The target is a cupin domain-containing protein from Actinomycetes.

Target sequence: MRITRLADGELFNPPGHTGVGPVRLQGGDATPTDEFSVVLSHYLPGATAGLAPQVSETVYVVLSGALVMTSGGEEATLQPYDSVHFTTGTTRTVENRTHLPASMLVIRATPRTEEQI

Starting antibody Fv, with its heavy (HC) and light (LC) chains each numbered sequentially: VH: EVQLVESGGGLVQPGGSLRLSCAASGFTFSSYWMNWVRQAPGKGLEWVGEIFLKKDGYTTHYAESVKGRFTISRDDSKNSLYLQMNSLKTEDTAVYYCARGPGYIRRRRRRIVPESPWGQGTTVTVSS VL: DIVMTQTPLSLSVTPGQPASISCKSSQSLDSYDGYNRINWVLQKPGQSPQRLIYEIKKRASGVPDRFSGSGSGTDFTLKISRVEAEDVGVYYCMQQYYFHTFGQGTKLEIK

Backbone model:
């Protein structure tokens, strides 16, 4: 059992994100995982993640506030505990259109191109 | 050994069309993302686009310079990658390479990064 | 769009001397999965490109240990500790965090 305390989570700066504060919970160098990573992302009012492909199978789970997701010309607003699934290569945007902060978990499969043993 | 062999290059007029092929061997083609990269005469490398796997719906992405004009496809049963080029412009003149996409192999919880080979390229010339 | 800017665009180096190539991105490069996606590619005269360095600092198979990579955020560097005649060619940095983009290339020549 290996615990990551939030205060020890790695802060990082992904491209194409404005007003977004991600915190790595699992899947970094200090918190290695085999099959997936978990990141907590904070979205300030008006924050955006630009149109980008998912490099692997991805799930978002909204924890607080409301976040607008777009993909393939479709748009949906996700409330707390709503979730969305993206296959590898799917492009998406995320936006906080509210005057309140929002947060979500980003769960992402480890990238691979062949079967494991 | 891994081999990638491009074909279908040639001379074409502006506004014309051309289809490139890439024959793959020596690896499980259906398990790898594939890329097209081009190089204009005397210029640097430019990414053209990528295609994902069958399980990913064969999703494709393109550089802005070719979006709407070029289409990437693959036939996993023939180990072949294709680039359909329409509405060709003089600035599309280049050597076109196919390349095996970046990836990771898991073996007993170890991550192994396989080679990312490139073909020898096929030349496309767009001129009047 | 991520722009990768290389400096210098051309190097002329005496054999046995070090060389250093800089690559700067227009945005900070980090990923949600923690995997580094900076590569260095060499194209020798008359040849197809080949990968030298992956994940910022890891050498591809068969690449001599005189090649090393480093960097984070927006700043990435390829170093050659002792240039040899076989190192002649054009060196490209490449990012795969947000689609794919190459630097302009740095031509390495022997004095």
């Amino acid at each position: 059992m290996r615990i990551t305390r939030l205060a020890d989570g790695e802060l990082f700066n992904p491209p194409g994100h404005t007003g977004v504060g991600p915190v790595r919970l699992q899947g970094g160098d200090a918190t290695p995982t085999d099959e997936f990573s978990v990141v907590l992302s904070h979205y300030l009012p008006g924050a955006t993640a630009g149109l980008a492909p998912q490099v692997s199978e991805t799930v978002y789970v909204v924890l607080s506030g409301a976040l607008v997701m777009t993909s393939g010309g479709e748009e949906a607003t996700l409330q707390p505990y709503d979730s969305v699934h993206f296959t590898t290569g799917t492009t998406r945007t995320v936006e906080n259109r509210t005057h309140l902060p929002a947060s979500m978990l980003v769960i992402r499969a480890t990238p691979r191109t062949e079967e494991q043993i | 050994e891994v081999q990638l062999v491009e074909s279908g290059g040639g001379l074409v007029q502006p506004g014309g069309s051309l289809r490139l092929s890439c024959a793959a061997s020596g690896f499980t083609f259906s398990s790898y993302w594939m890329n097209w990269v081009r190089q204009a005469p005397g210029k640097g490398l430019e990414w053209v686009g990528e295609i994902f796997l069958k399980k990913d719906g064969y999703t494709t992405h393109y550089a802005e310079s070719v979006k709407g004009r070029f289409t990437i496809s693959r036939d996993d049963s023939k180990n072949s990658l294709y680039l359909q080029m329409n509405s060709l412009k003089t600035e599309d003149t280049a050597v076109y390479y196919c390349a095996r996409g970046p990836g990771y192999i898991r073996r007993r919880r170890r991550r192994i990064v396989p080679e990312s080979p490139w073909g020898q390229g096929t030349t496309v010339t767009v001129s009047s | 769009d991520i722009v990768m800017t290389q400096t210098p665009l051309s190097l002329s180096v005496t054999p046995g001397q070090p060389a250093s190539i800089s690559c700067k991105s227009s945005q900070s490069l980090d990923s949600y999965d923690g995997y580094n996606r900076i590569n260095w590619v060499l194209q020798k005269p008359g040849q197809s490109p080949q990968r030298l360095i992956y994940e910022i600092k890891k050498r591809a198979s068969g690449v001599p240990d005189r090649f090393s990579g480093s960097g984070s955020g927006t700043d990435f560097t390829l170093k050659i500790s002792r240039v040899e005649a076989e190192d002649v060619g054009v060196y490209y940095c490449m990012q795969q965090y947000y689609f794919h983009t190459f630097g302009q290339g740095t031509k390495l020549e022997i004095k």

Every structure and binding outcome here comes from computation rather than experiment.

Step 1, LC Y97S, is predicted to be beneficial. The tyrosine, in CDR-L3, only grazes target P15, and the serine makes no stable contact. The difference shows up nearby: LC S28 now packs against target N13 and hydrogen-bonds to its backbone, while LC Y98 takes over from LC L29 against target P15. Removing the ring may let these loops settle better on the target. This variant becomes the working design.

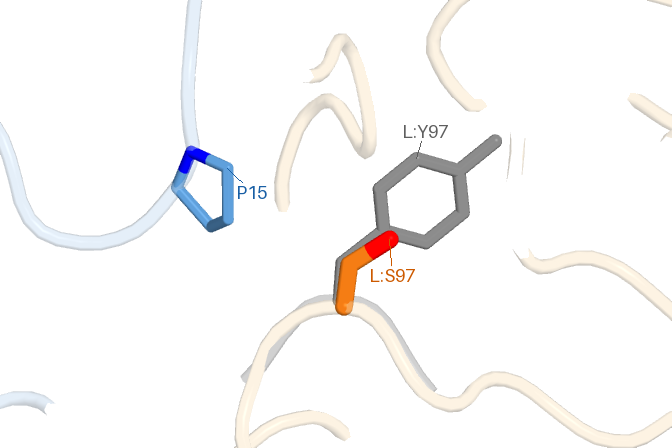
LC Y97S beside target P15, with the old side chain in gray, the new one in orange and the target in blue. Here and below, any dashes link polar atoms that lie close in one sampled model; the text goes by what most predictions agree on, which may be fewer bonds.

Step 2 combines HC T28E, LC S28H and LC S31M, and the result is expected to be a weaker binder. In CDR-H1, HC E28 loses the threonine's packing and backbone hydrogen bond with target E115, perhaps because the two carboxylates repel. In CDR-L1, LC H28 still touches target N13 but no longer bonds to its backbone. LC M31 keeps its backbone bond to target R24 and adds packing against target P15 and V55, while LC Q27 loses contact with that proline. The lost hydrogen bonds plausibly outweigh the new packing, though no single mutation can be blamed. All three are dropped.

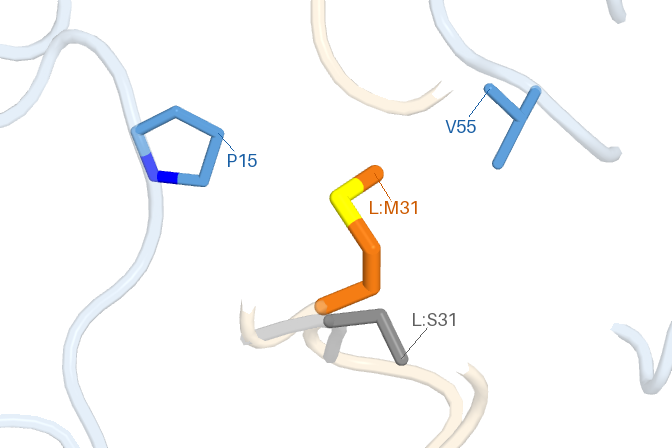
LC S31M with target P15 and V55.

Step 3, HC Y32F in CDR-H1, is predicted to be neutral. The tyrosine lies against target T113 and E115 and hydrogen-bonds to the latter. Phenylalanine lacks the hydroxyl and holds neither contact, which suggests that this particular grip on the target's C-terminal tail is worth little. The working design keeps the tyrosine.

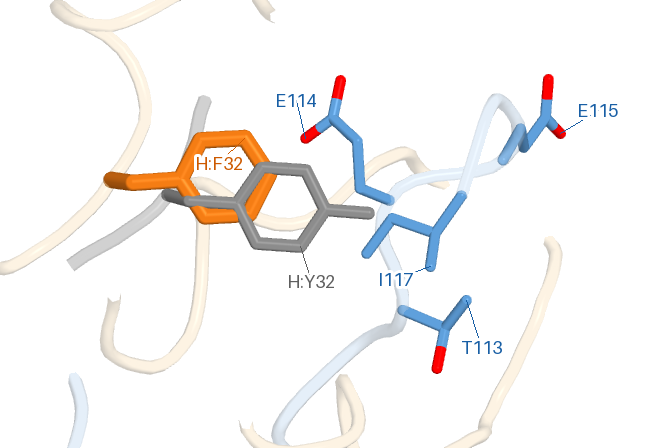
HC Y32F with target T113, E114, E115 and I117.

In step 4, HC I105G leaves the score about where it was. Removing this CDR-H3 side chain gives up packing with target I117, while LC Y98 picks up target G16. Chain ends are often mobile, so touching the last residue may contribute little. The mutation is not kept.

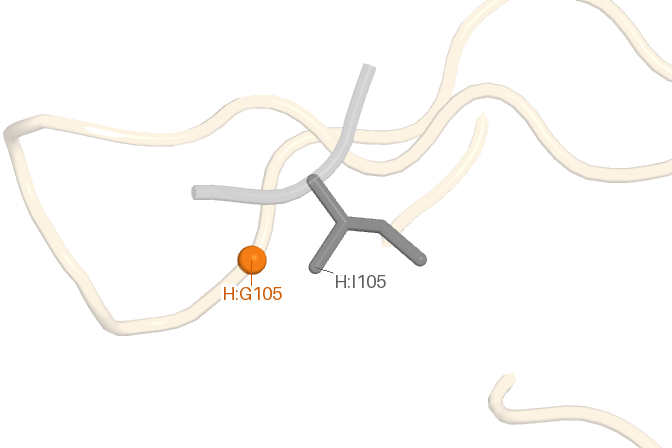
HC I105G, with the old binder overlaid on the new pose and no target residue near enough to draw.

Step 5, HC R107S, also in CDR-H3, brings no predicted gain or loss. The arginine's contact with target I117 disappears, while HC H61 gains one with target T91 and HC R111 with target R112. Either these compensate or, as in step 4, the terminal contact is dispensable. The arginine stays.

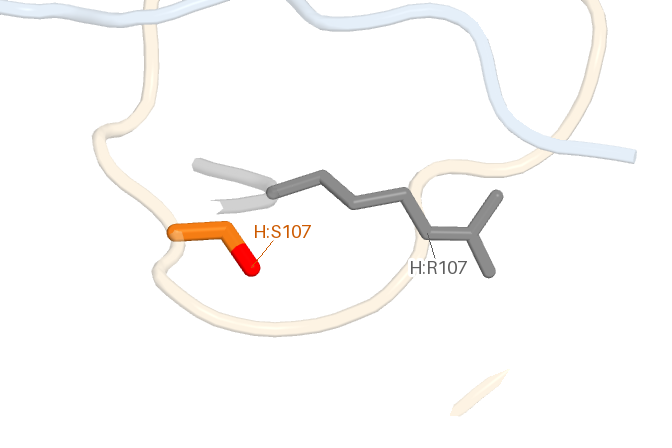
HC R107S, with the old binder superimposed on the new pose and no target residue in drawing range.

HC F27H, in step 6, ties with the working design by the score and is set aside. The CDR-H1 phenylalanine only brushes target E115, so little is given up when histidine makes no lasting contact. LC Q27 also loses its packing with target P15, hinting that the same loss was not the main problem in step 2.

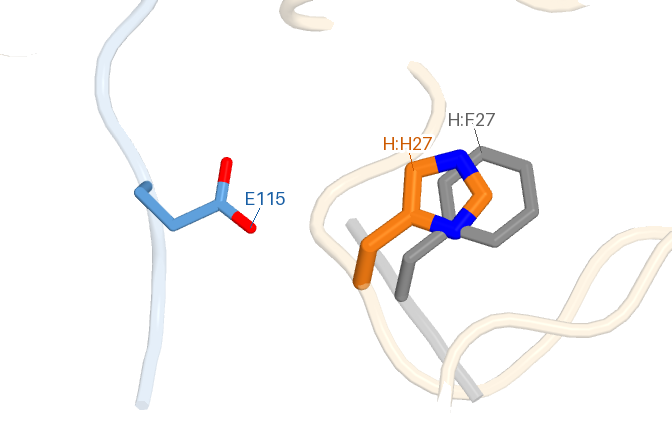
HC F27H near target E115.

Step 7, LC S28T, is a predicted loss. Threonine preserves the hydrogen bond to the backbone of target N13 but loses the serine's packing there, and LC Y32 loses its hydrogen bond to target H17. The branched side chain may fit less well against this loop. Of the residues tried at LC position 28, only serine both packs and bonds, and it is retained.

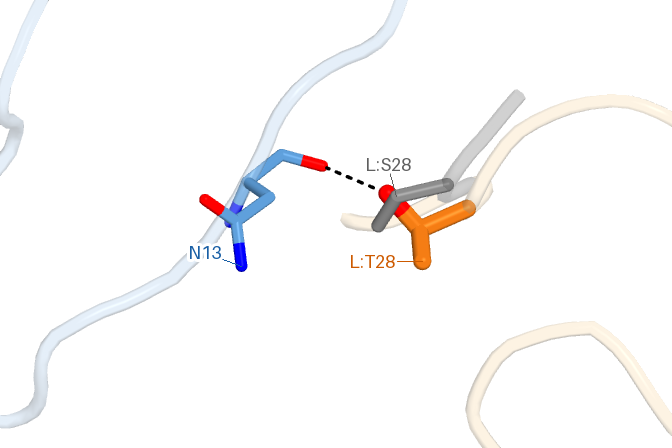
LC S28T with target N13.

Step 8 brings together HC D56N, HC R109F and LC Y32F, a set predicted to be neutral. In CDR-H2, HC N56 trades packing against target T88 for a bond to its backbone and contact with target G89. HC position 109, in CDR-H3, goes from skimming target D34 to skimming target T88. LC F32 cannot hydrogen-bond to target H17 as the tyrosine does, but its ring stays among target F12, P14, H17, P22, V39 and V106 and also reaches target R108. Its backbone bond to target R24 survives.

Elsewhere, HC F52 swaps target T88 for P53, HC H61 lets go of target G89, and HC R110 and LC I2 meet target E114 and P15, respectively. The ring at LC position 32 probably matters more than the hydroxyl in this largely hydrophobic pocket, although opposing effects could be cancelling. None of the three carries forward.

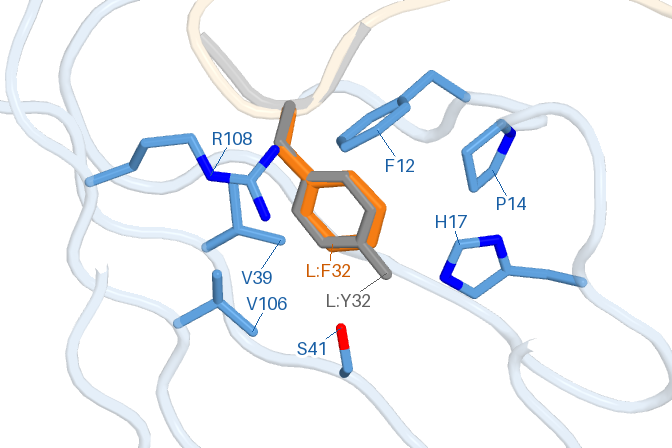
LC Y32F among target F12, P14, H17, V39, S41, V106 and R108.

With LC D30Q in step 9, binding is expected to stay much the same. The glutamine, in CDR-L1, keeps the contact with target F12 and the bond to the backbone of target N13, but stops packing against N13. The negative charge therefore seems unnecessary. The bond from LC Y32 to target H17 goes too, so its loss alone is unlikely to explain step 7. The aspartate remains.

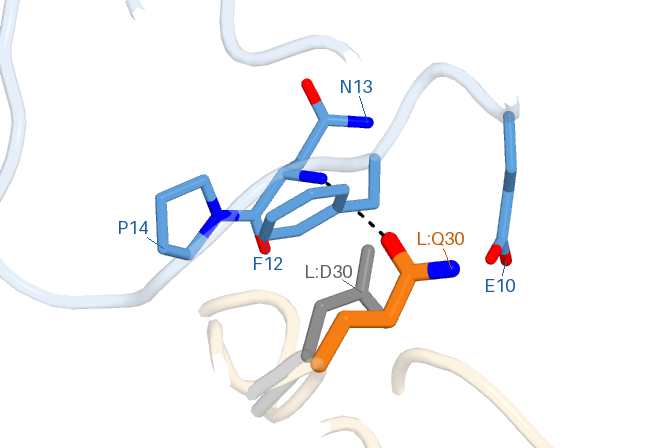
LC D30Q with target E10, F12, N13 and P14.

Step 10 makes HC T59N, HC R107F and LC D30F, and is predicted to be strongly deleterious. Beforehand, HC T59 in CDR-H2 lightly touches target G89, HC R107 rests on target I117, and LC D30 engages target F12 and N13. Afterwards the complex cannot be modelled reliably, so there are no new contacts to read. LC D30F is a reasonable suspect, since a bulky ring cannot offer the polar interactions of aspartate or glutamine, but it is never tested alone. The set is discarded.

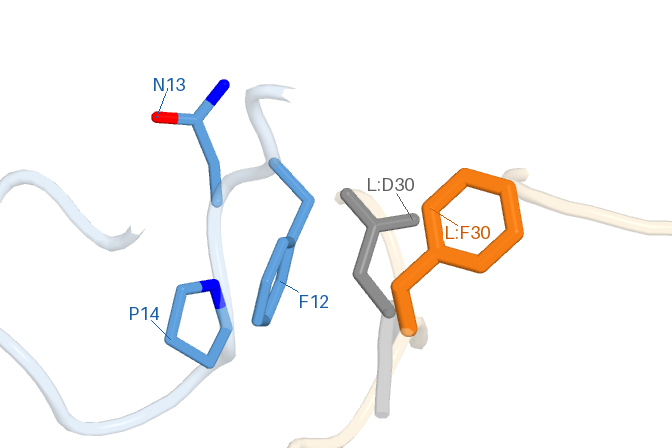
LC D30F with target F12, N13 and P14.

Step 11, HC F52W in CDR-H2, is inferior by the score. Phenylalanine sits against target T88 and G89, whereas tryptophan meets target L51 and T91 in a shifted pose. HC W33 loses target T88, and HC H61 loses both packing and its hydrogen bond at target G89. The larger ring appears to pry the binder off this loop, and new contacts from HC R110 and HC V113 to the target's tail do not seem to compensate. Phenylalanine is kept.

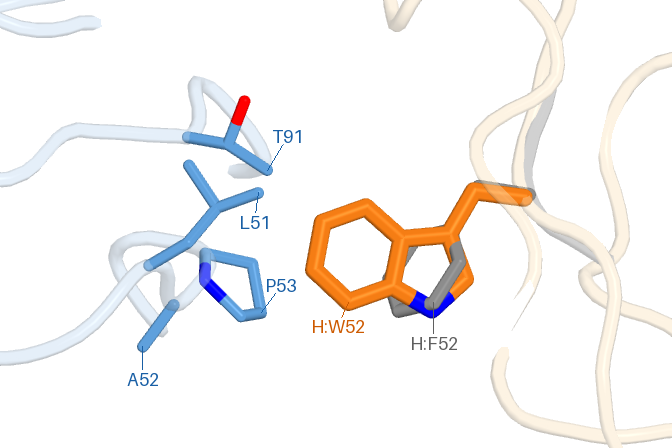
HC F52W with target L51, A52, P53 and T91, the old binder overlaid on the new pose.

Step 12, LC A60D in CDR-L2, is a predicted gain. Neither residue makes a stable contact with the target. Elsewhere, HC H61 gains packing with target T91, HC Y104 adds a backbone hydrogen bond to target T113, and LC Y98 reaches target G16. The contacts do not reveal how the mutation would cause this, so any effect is presumably indirect. LC A60D joins the working design.

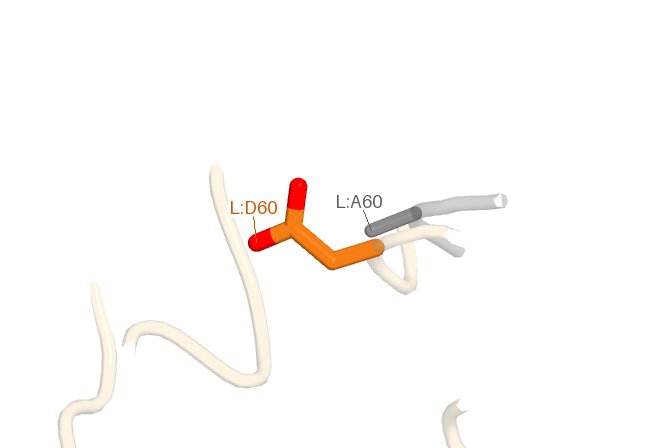
LC A60D, with no target residue close enough to show.

Step 13 introduces HC R106Y, HC R109K and LC Y98D, giving what is expected to be a stronger binder. In CDR-H3, HC R106 forms salt bridges with target D34 and E35 but sits close to the like-charged target R112. Tyrosine gives up those bridges and packs against target T110 and R112 without the repulsion. Meanwhile HC K109 forms a salt bridge with target D34, where the arginine had no stable contact.

In CDR-L3, LC D98 keeps only target P15, shedding target G16, L51 and A52 along with the bond to the L51 backbone. Target E115 gains a hydrogen bond from HC T28 and packing from HC I105. Better charge placement in CDR-H3 is a plausible explanation, but the individual effects cannot be separated. All three are carried forward.

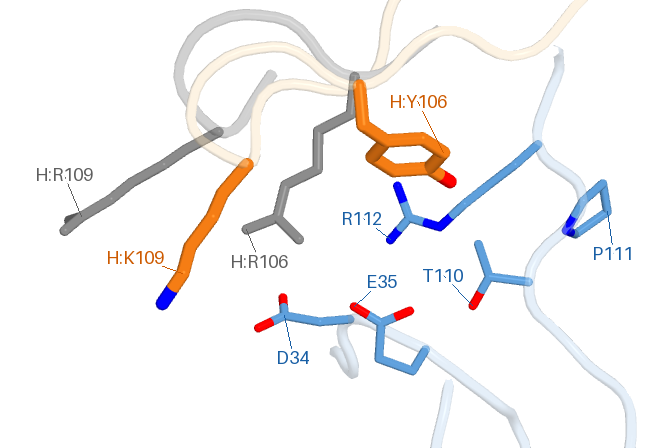
HC R106Y and HC R109K with target D34, E35, T110, P111 and R112.

Step 14 tries HC D56N alone, and it is predicted to be neutral. Aspartate and the similarly shaped asparagine both rest against target T88, so charge seems unimportant here. HC K55 gains a salt bridge with target E114, while HC I105 loses target E115. The mutation is not adopted.

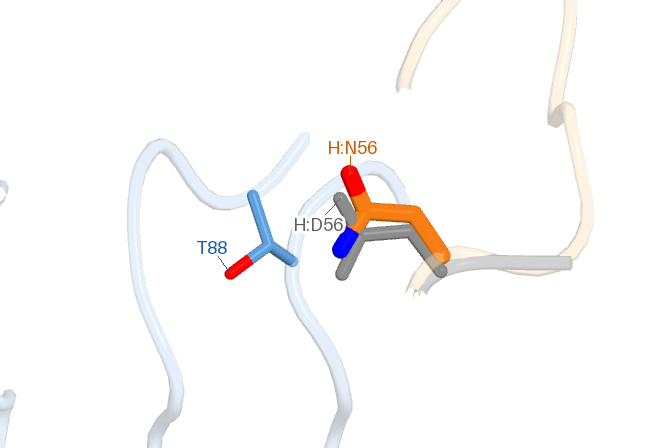
HC D56N with target T88.

The best design overall is the one from step 13, far superior to the start by the score. It carries LC Y97S, LC A60D, LC Y98D, HC R106Y and HC R109K.

Final sequence: VH: EVQLVESGGGLVQPGGSLRLSCAASGFTFSSYWMNWVRQAPGKGLEWVGEIFLKKDGYTTHYAESVKGRFTISRDDSKNSLYLQMNSLKTEDTAVYYCARGPGYIYRRKRRIVPESPWGQGTTVTVSS VL: DIVMTQTPLSLSVTPGQPASISCKSSQSLDSYDGYNRINWVLQKPGQSPQRLIYEIKKRDSGVPDRFSGSGSGTDFTLKISRVEAEDVGVYYCMQQSDFHTFGQGTKLEIK

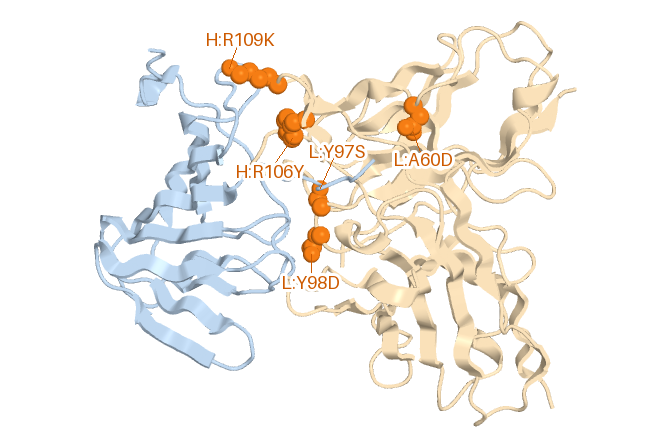
The final complex, with the target in pale blue, the binder in pale orange and the side chains that differ from the start as orange spheres.

On the light chain, the predictions favor an aromatic ring at LC 32, in the pocket around target F12, P14, H17, V39 and V106. Beside it they favor polar residues that can bond to the backbone of target N13: serine at LC 28, and aspartate or glutamine at LC 30. Serine is preferred to tyrosine at LC 97, and aspartate to alanine at LC 60, both apparently through indirect effects.

On the heavy chain, they favor keeping HC W33, F52 and H61 against the target loop around T88 and G89, with the backbone of HC Y104 paired to target T113. The best-scoring combination puts an uncharged aromatic at HC 106 beside target R112, a lysine at HC 109 facing target D34, and an aspartate at LC 98. Contacts with target I117 appear expendable. The predictions argue against a larger ring at HC 52, branching at LC 28 and, more tentatively, a bulky hydrophobic residue at LC 30 or an acid at HC 28 near target E115.